Engineer: Our target is a carrier domain-containing protein from Actinoallomurus, possibly just one domain of it. The site spans helices and neighbouring loops.

Target sequence: MNPVYDLVSERLVSYFGVPADLVRPEATMEDLEIDSLVLAEIAVILEDECGFRVEDAVAGATADMTLGEIAARLDRERLRAQSGKPAESDESGEWRAEPAEHAS

Starting antibody Fv: VH: QVQLQQSGAELMKPGASVKISCKATGYTFTSSDMAWVKQRPGHGLEWIGEIFPGKGLVNYNEKFKGKATFTADTSSNTAYMQLSSLTSEDSAVYYCARDDRKTYSLDYWGQGTTLTVSS VL: DIQMTQTTSSLSASLGDRVTISCRASQDIYNGANWYQQKPDGTVKLLIYYSSKLFSGVPSRFSGSGSGTDYSLTISNLEQEDIATYFCQQDAQPTGTFGGGTKLEIK

Modelled complex:
Amino acid sequence: MNPVYDLVSERLVSYFGVPADLVRPEATMEDLEIDSLVLAEIAVILEDECGFRVEDAVAGATADMTLGEIAARLDRERLRAQSGKPAESDESGEWRAEPAEHAS
Amino acid sequence: QVQLQQSGAELMKPGASVKISCKATGYTFTSSDMAWVKQRPGHGLEWIGEIFPGKGLVNYNEKFKGKATFTADTSSNTAYMQLSSLTSEDSAVYYCARDDRKTYSLDYWGQGTTLTVSS
Amino acid sequence: DIQMTQTTSSLSASLGDRVTISCRASQDIYNGANWYQQKPDGTVKLLIYYSSKLFSGVPSRFSGSGSGTDYSLTISNLEQEDIATYFCQQDAQPTGTFGGGTKLEIK
Repeated sequence: MNPVYDLVSERLVSYFGVPADLVRPEATMEDLEIDSLVLAEIAVILEDECGFRVEDAVAGATADMTLGEIAARLDRERLRAQSGKPAESDESGEWRAEPAEHAS
Repeated sequence: QVQLQQSGAELMKPGASVKISCKATGYTFTSSDMAWVKQRPGHGLEWIGEIFPGKGLVNYNEKFKGKATFTADTSSNTAYMQLSSLTSEDSAVYYCARDDRKTYSLDYWGQGTTLTVSS
Repeated sequence: DIQMTQTTSSLSASLGDRVTISCRASQDIYNGANWYQQKPDGTVKLLIYYSSKLFSGVPSRFSGSGSGTDYSLTISNLEQEDIATYFCQQDAQPTGTFGGGTKLEIK
């Protein structure tokens, strides 16, 4: 399992009371009774504890997604946050935009 | 429906720079990353990096740092990749592709831009 | 970087056959395997994401499976339009490494 899977699994058991026997990578959000509110609460907990933003990873999550898939999404966002750098900005602090060569 | 339209083929001399464009339609440009991929015969596909136009964040494959530079114009929904100090090793087909947050995959690809670098 | 290995660089099969293309990761990728089809004209399309999920509009004769380090793409009832090169990709880490590709020909 990836490190985010282990963290999410532990919080599901300890904080949300999910039976440990049910926590496995194949379990769906529906199987674990995890809805968008619970998932948003997990995201806040992870952001506070790990210092990375998770809202993009949980956007569009569905009841048939597995815990393994959600954890993989969160880990990809963690890695993006660690390696991401600002693009160059213009004098006003906005993204530097190149003129479109052609409008369609 | 999502479409990515790339600029046309380029013929360049060693040492020059080139900028390839990728115009996006059919989705909210700032909600997804735009990835760039290099394909040379015999070398398969290489991920060059990505830009997230929504927050102006870039990630480069270490192999391409200093070679590739990404920018985006959110008013025209166009991503750009500039390649500098061109050599024959830069001759390839270059693709843009949308990195979608629903699939975490490159779900739609541009048609490719052929770059030929020759003396 | 995570390496993705497609040991079969090309294969031939007959129309109507079932074909399986394999891909192996150098480390666990947690089902973060994607499959792409590149047609001879260069057109690239996503087929399968997250190891086994069928992308919208892709024919159901395509399926994916695997876990850990071993993944595969299966094409049932092979059709003429399936002449293409097939690439796996890992999406567990930002460099998004691709396999070397498997060219499929119809004999």

How do they meet?

Analyst: Target R80 forms salt bridges with heavy D33, E50 and D99, while heavy Y104 rests against target R73, R76 and E77. Numbering is sequential along each chain, and residues not marked heavy or light are the target's. All structures and outcomes here come from computation, not experiment.

Engineer: What does P to I at light position 94, in CDR-L3, do?

Analyst: Predicted binding is about the same. Isoleucine trades proline's contact with L79 for one with R76, and the pose shifts. The parent sequence, our best so far, stays.

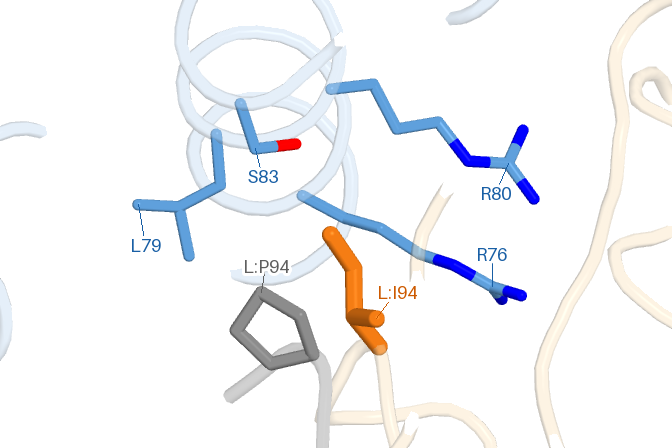
Light P to I at position 94 near R76 and L79, with the old side chain gray, the new one orange and target residues blue. Here and below, any dashes link polar atoms that lie close in one sampled model; the text goes by what most predictions agree on, which may be fewer bonds.

Engineer: And N to Y at heavy position 59, in CDR-H2?

Analyst: No real change is predicted. Asparagine hydrogen-bonds to S83 and the G84 backbone; tyrosine instead lies against R80 and G84, perhaps an even exchange.

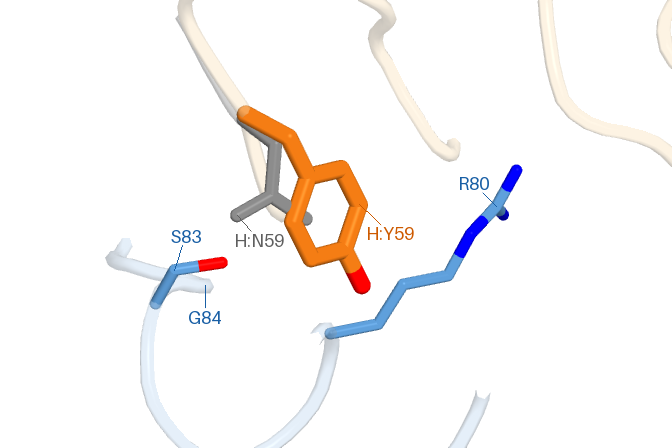
Heavy N to Y at position 59, with target R80, S83 and G84.

Engineer: What about K to P at light position 53, in CDR-L2?

Analyst: That is a predicted loss. Lysine's salt bridge with E69 is removed, and proline may also strain the loop, though the variant cannot be placed reliably.

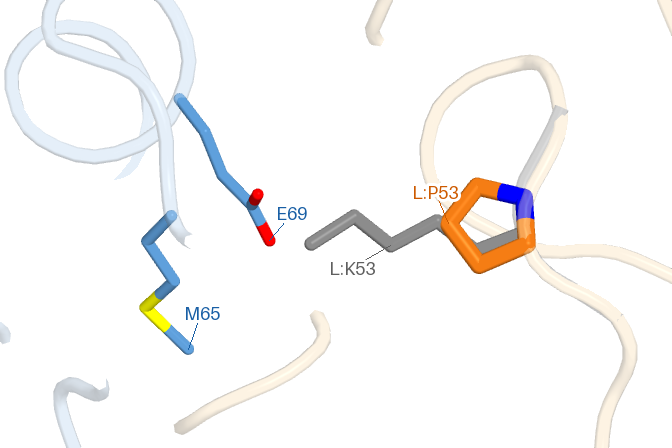
Light K to P at position 53, overlaid on the parent pose beside target M65 and E69.

Engineer: How does K to F at heavy position 55, in CDR-H2, fare?

Analyst: It is predicted to diminish binding sharply. Lysine only grazes R53, E55 and W95, and the variant has no dependable pose, so the contacts leave this unexplained.

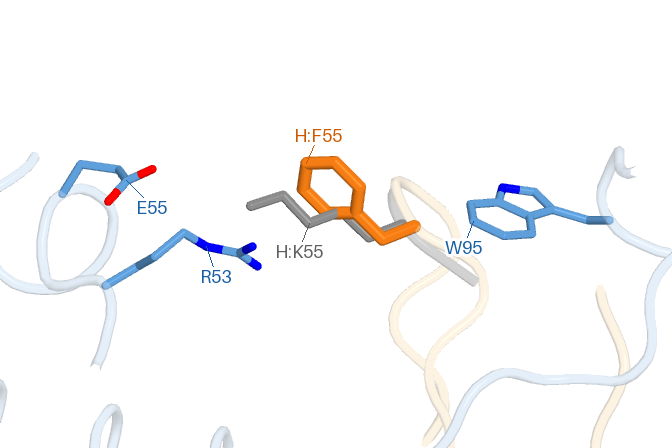
Heavy K to F at position 55, overlaid on the parent pose beside target R53, E55 and W95.

Engineer: And Y to V at light position 50, in CDR-L2?

Analyst: Predicted binding holds level. Tyrosine leans on E69 and hydrogen-bonds to its backbone, whereas valine hardly reaches it. In the shifted pose, a new salt bridge from light K53 to target D64 may compensate.

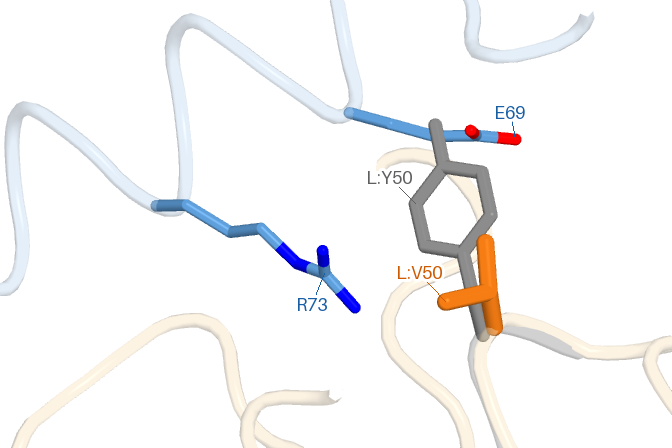
Light Y to V at position 50, with the parent overlaid on the new pose near target E69 and R73.

Engineer: What comes of Y to K at heavy position 104, in CDR-H3?

Analyst: A large predicted loss. Tyrosine nestles against R73, R76 and E77 and hydrogen-bonds to E77. The variant's pose is uncertain, but lysine lacks the broad ring and would bring positive charge near two arginines.

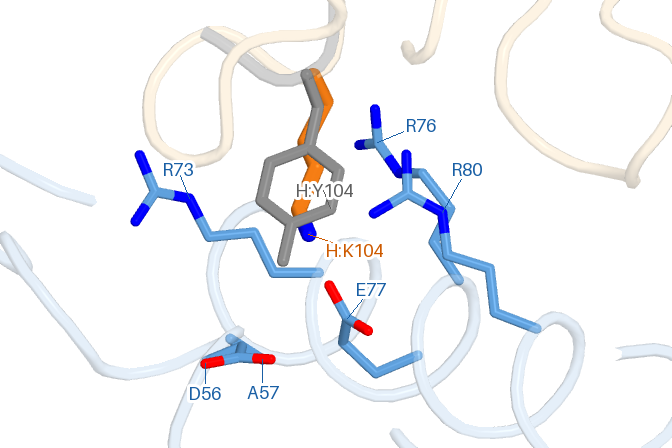
Heavy Y to K at position 104, overlaid on the parent pose beside target R73, R76 and E77.

Engineer: How about G to L at heavy position 56, in CDR-H2?

Analyst: The prediction hardly moves. The backbone hydrogen bond with A87 survives and leucine reaches W95, but the pose shifts and heavy P53 loses its bond to W95.

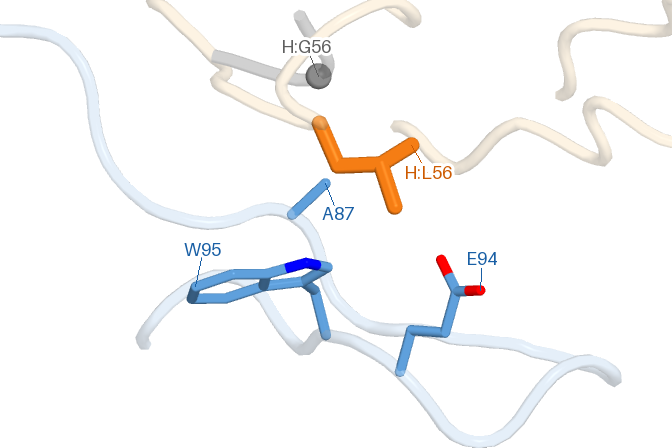
Heavy G to L at position 56, with target A87 and W95.

Engineer: And N to K at heavy position 59?

Analyst: This substitution is predicted to diminish binding. It removes the amide that bonds to S83 and G84, and no reliable pose emerges. Repulsion from R80 is one possible cause.

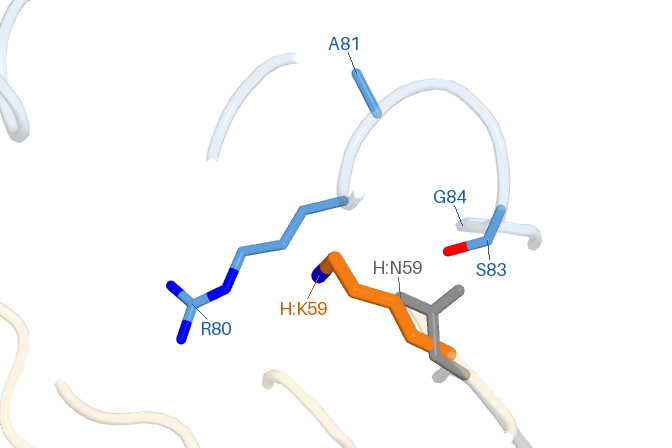
Heavy N to K at position 59, with target R80, S83 and G84.

Engineer: What about N to F at heavy position 59?

Analyst: It is predicted to be neutral. Phenylalanine keeps contact with S83 in a shifted pose, without the hydrogen bonds. As with tyrosine, ring packing seems an adequate replacement.

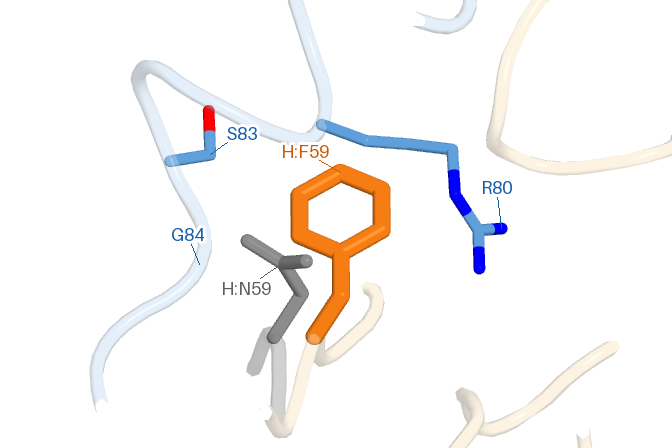
Heavy N to F at position 59, with target R80, S83 and G84.

Engineer: What does D to R at heavy position 33, in CDR-H1, do?

Analyst: It brings a predicted gain and becomes the parent sequence. Aspartate pairs with R80; arginine lies against R80 despite their like charges and takes over the E77 salt bridge from heavy R101. Arginines can stack when nearby acids offset their charge, which may apply here. Heavy K55 also gains a salt bridge with target E55.

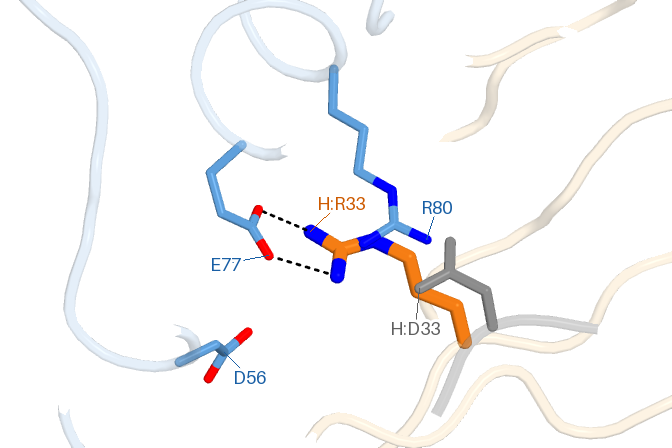
Heavy D to R at position 33, with target E77 and R80.

Engineer: And G to A at heavy position 56?

Analyst: Expected binding is essentially unchanged, so glycine stays. Like leucine, alanine keeps the backbone bond with A87 and adds contact with W95, to no evident benefit.

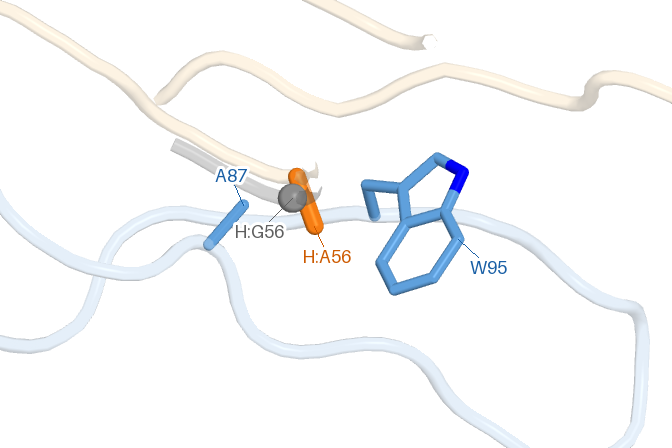
Heavy G to A at position 56, with target A87 and W95.

Engineer: How does F to L at heavy position 52, in CDR-H2, fare?

Analyst: Neither gain nor loss is predicted. Phenylalanine touches D56, while leucine finds no lasting contact. The pose shifts and heavy R33 and K55 lose their salt bridges, so the contacts do not explain the tolerance.

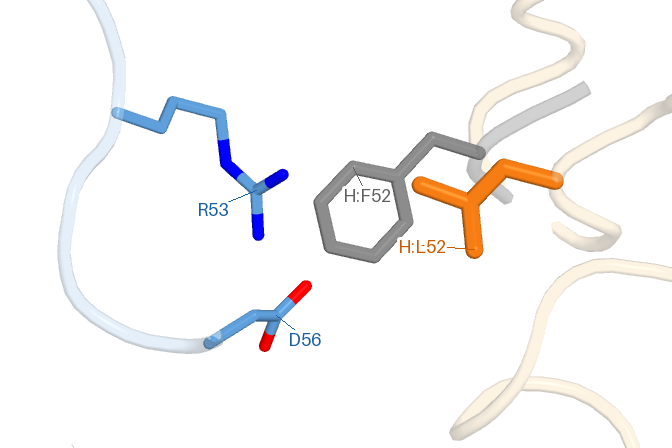
Heavy F to L at position 52, with target R53 and D56.

Engineer: What about Y to L at light position 30, in CDR-L1?

Analyst: The predicted loss is large. Tyrosine sits against M1 and N2, whereas leucine merely brushes N2 and G68. The target's N-terminus may need a ring's reach and flat face.

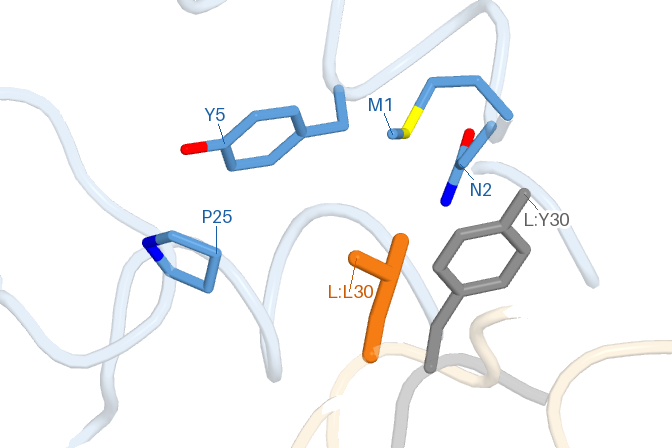
Light Y to L at position 30, with target M1 and N2.

Engineer: And Y to T at heavy position 104?

Analyst: It is predicted to diminish binding greatly. In this parent sequence, tyrosine contacts A57, R73, R76 and E77, hydrogen-bonding to E77 and the A57 backbone. Threonine only skims R73 and R76. Together with the lysine variant, this suggests that tyrosine's shape and hydrogen bonding matter.

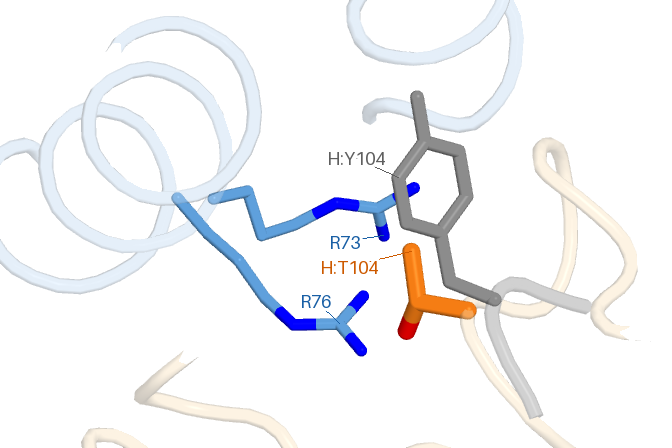
Heavy Y to T at position 104, with the parent overlaid on the new pose near target R73 and R76.

Engineer: What comes of K to S at heavy position 102, in CDR-H3?

Analyst: This is predicted to boost binding and is carried forward. Both residues bond to R73 through their backbone, while R76 gains a backbone hydrogen bond from heavy Y104 and a salt bridge with light D91. Shedding a long, positive side chain may ease the approach to these arginines.

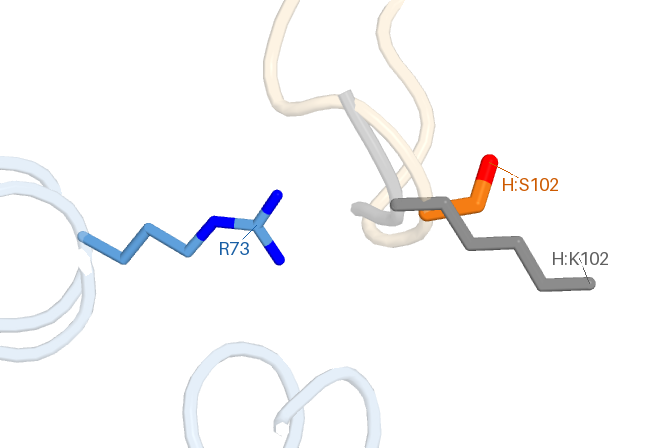
Heavy K to S at position 102, with target R73.

Engineer: How about Y to F at light position 30?

Analyst: Predicted binding stays much the same, and tyrosine remains. Either ring rests on M1. Given the leucine result, the ring appears to matter more than the hydroxyl.

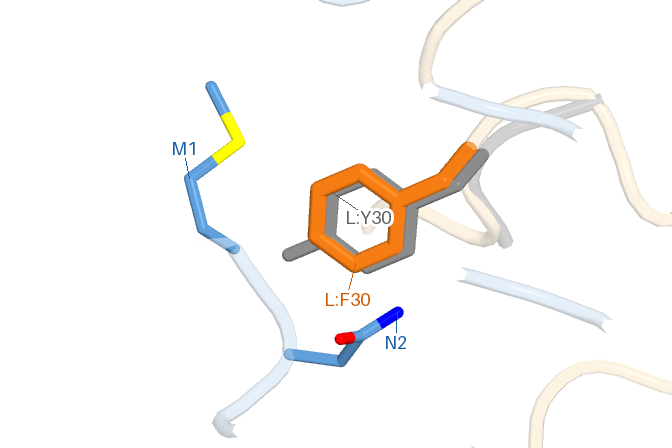
Light Y to F at position 30, with target M1 and N2.

Engineer: And P to L at light position 94?

Analyst: A predicted gain, which joins the parent sequence. Leucine keeps proline's contact with L79 and extends to R80, whose backbone gains a hydrogen bond from heavy N59, although light D91 loses its salt bridge. Isoleucine gives no such gain, so shape may count beyond hydrophobicity, but that variant has a different parent sequence.

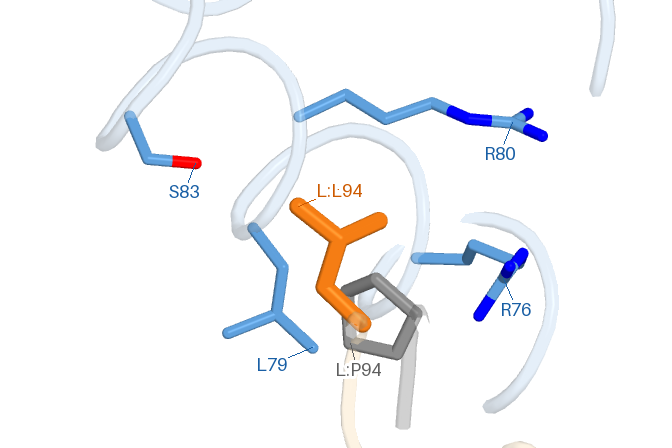
Light P to L at position 94, with target L79 and R80.

Engineer: Which design is best overall?

Analyst: The one combining D to R at heavy position 33, K to S at heavy position 102 and P to L at light position 94. It shows a large predicted gain over the start, with a confidently modelled interface.

Final sequence: VH: QVQLQQSGAELMKPGASVKISCKATGYTFTSSRMAWVKQRPGHGLEWIGEIFPGKGLVNYNEKFKGKATFTADTSSNTAYMQLSSLTSEDSAVYYCARDDRSTYSLDYWGQGTTLTVSS VL: DIQMTQTTSSLSASLGDRVTISCRASQDIYNGANWYQQKPDGTVKLLIYYSSKLFSGVPSRFSGSGSGTDYSLTISNLEQEDIATYFCQQDAQLTGTFGGGTKLEIK

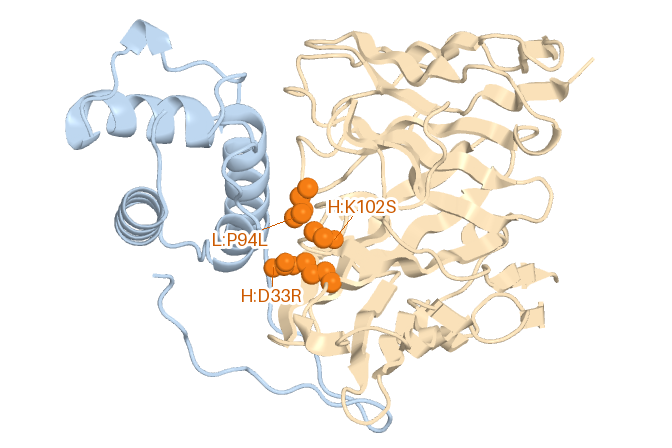
The final complex, with the target pale blue, the binder pale orange and the substituted side chains as orange spheres.

Engineer: So what does this target want from a binder?

Analyst: The predictions favor close packing along the arginine-rich helix from R73 to R80: tyrosine at heavy 104, leucine at light 94, arginine at heavy 33 to reach E77, and small, neutral serine at heavy 102. The acids at heavy 50 and 99 pair with R80, though no variant tests them.

Around that core, they favor an aromatic ring at light 30, lysine at light 53 facing E69 and, for unclear reasons, lysine at heavy 55. Heavy 59 accepts asparagine or an aromatic ring, while heavy 56 bonds through its backbone and tolerates added bulk.

They argue against lysine at heavy 59, lysine or threonine at heavy 104, phenylalanine at heavy 55, leucine at light 30 and proline at light 53.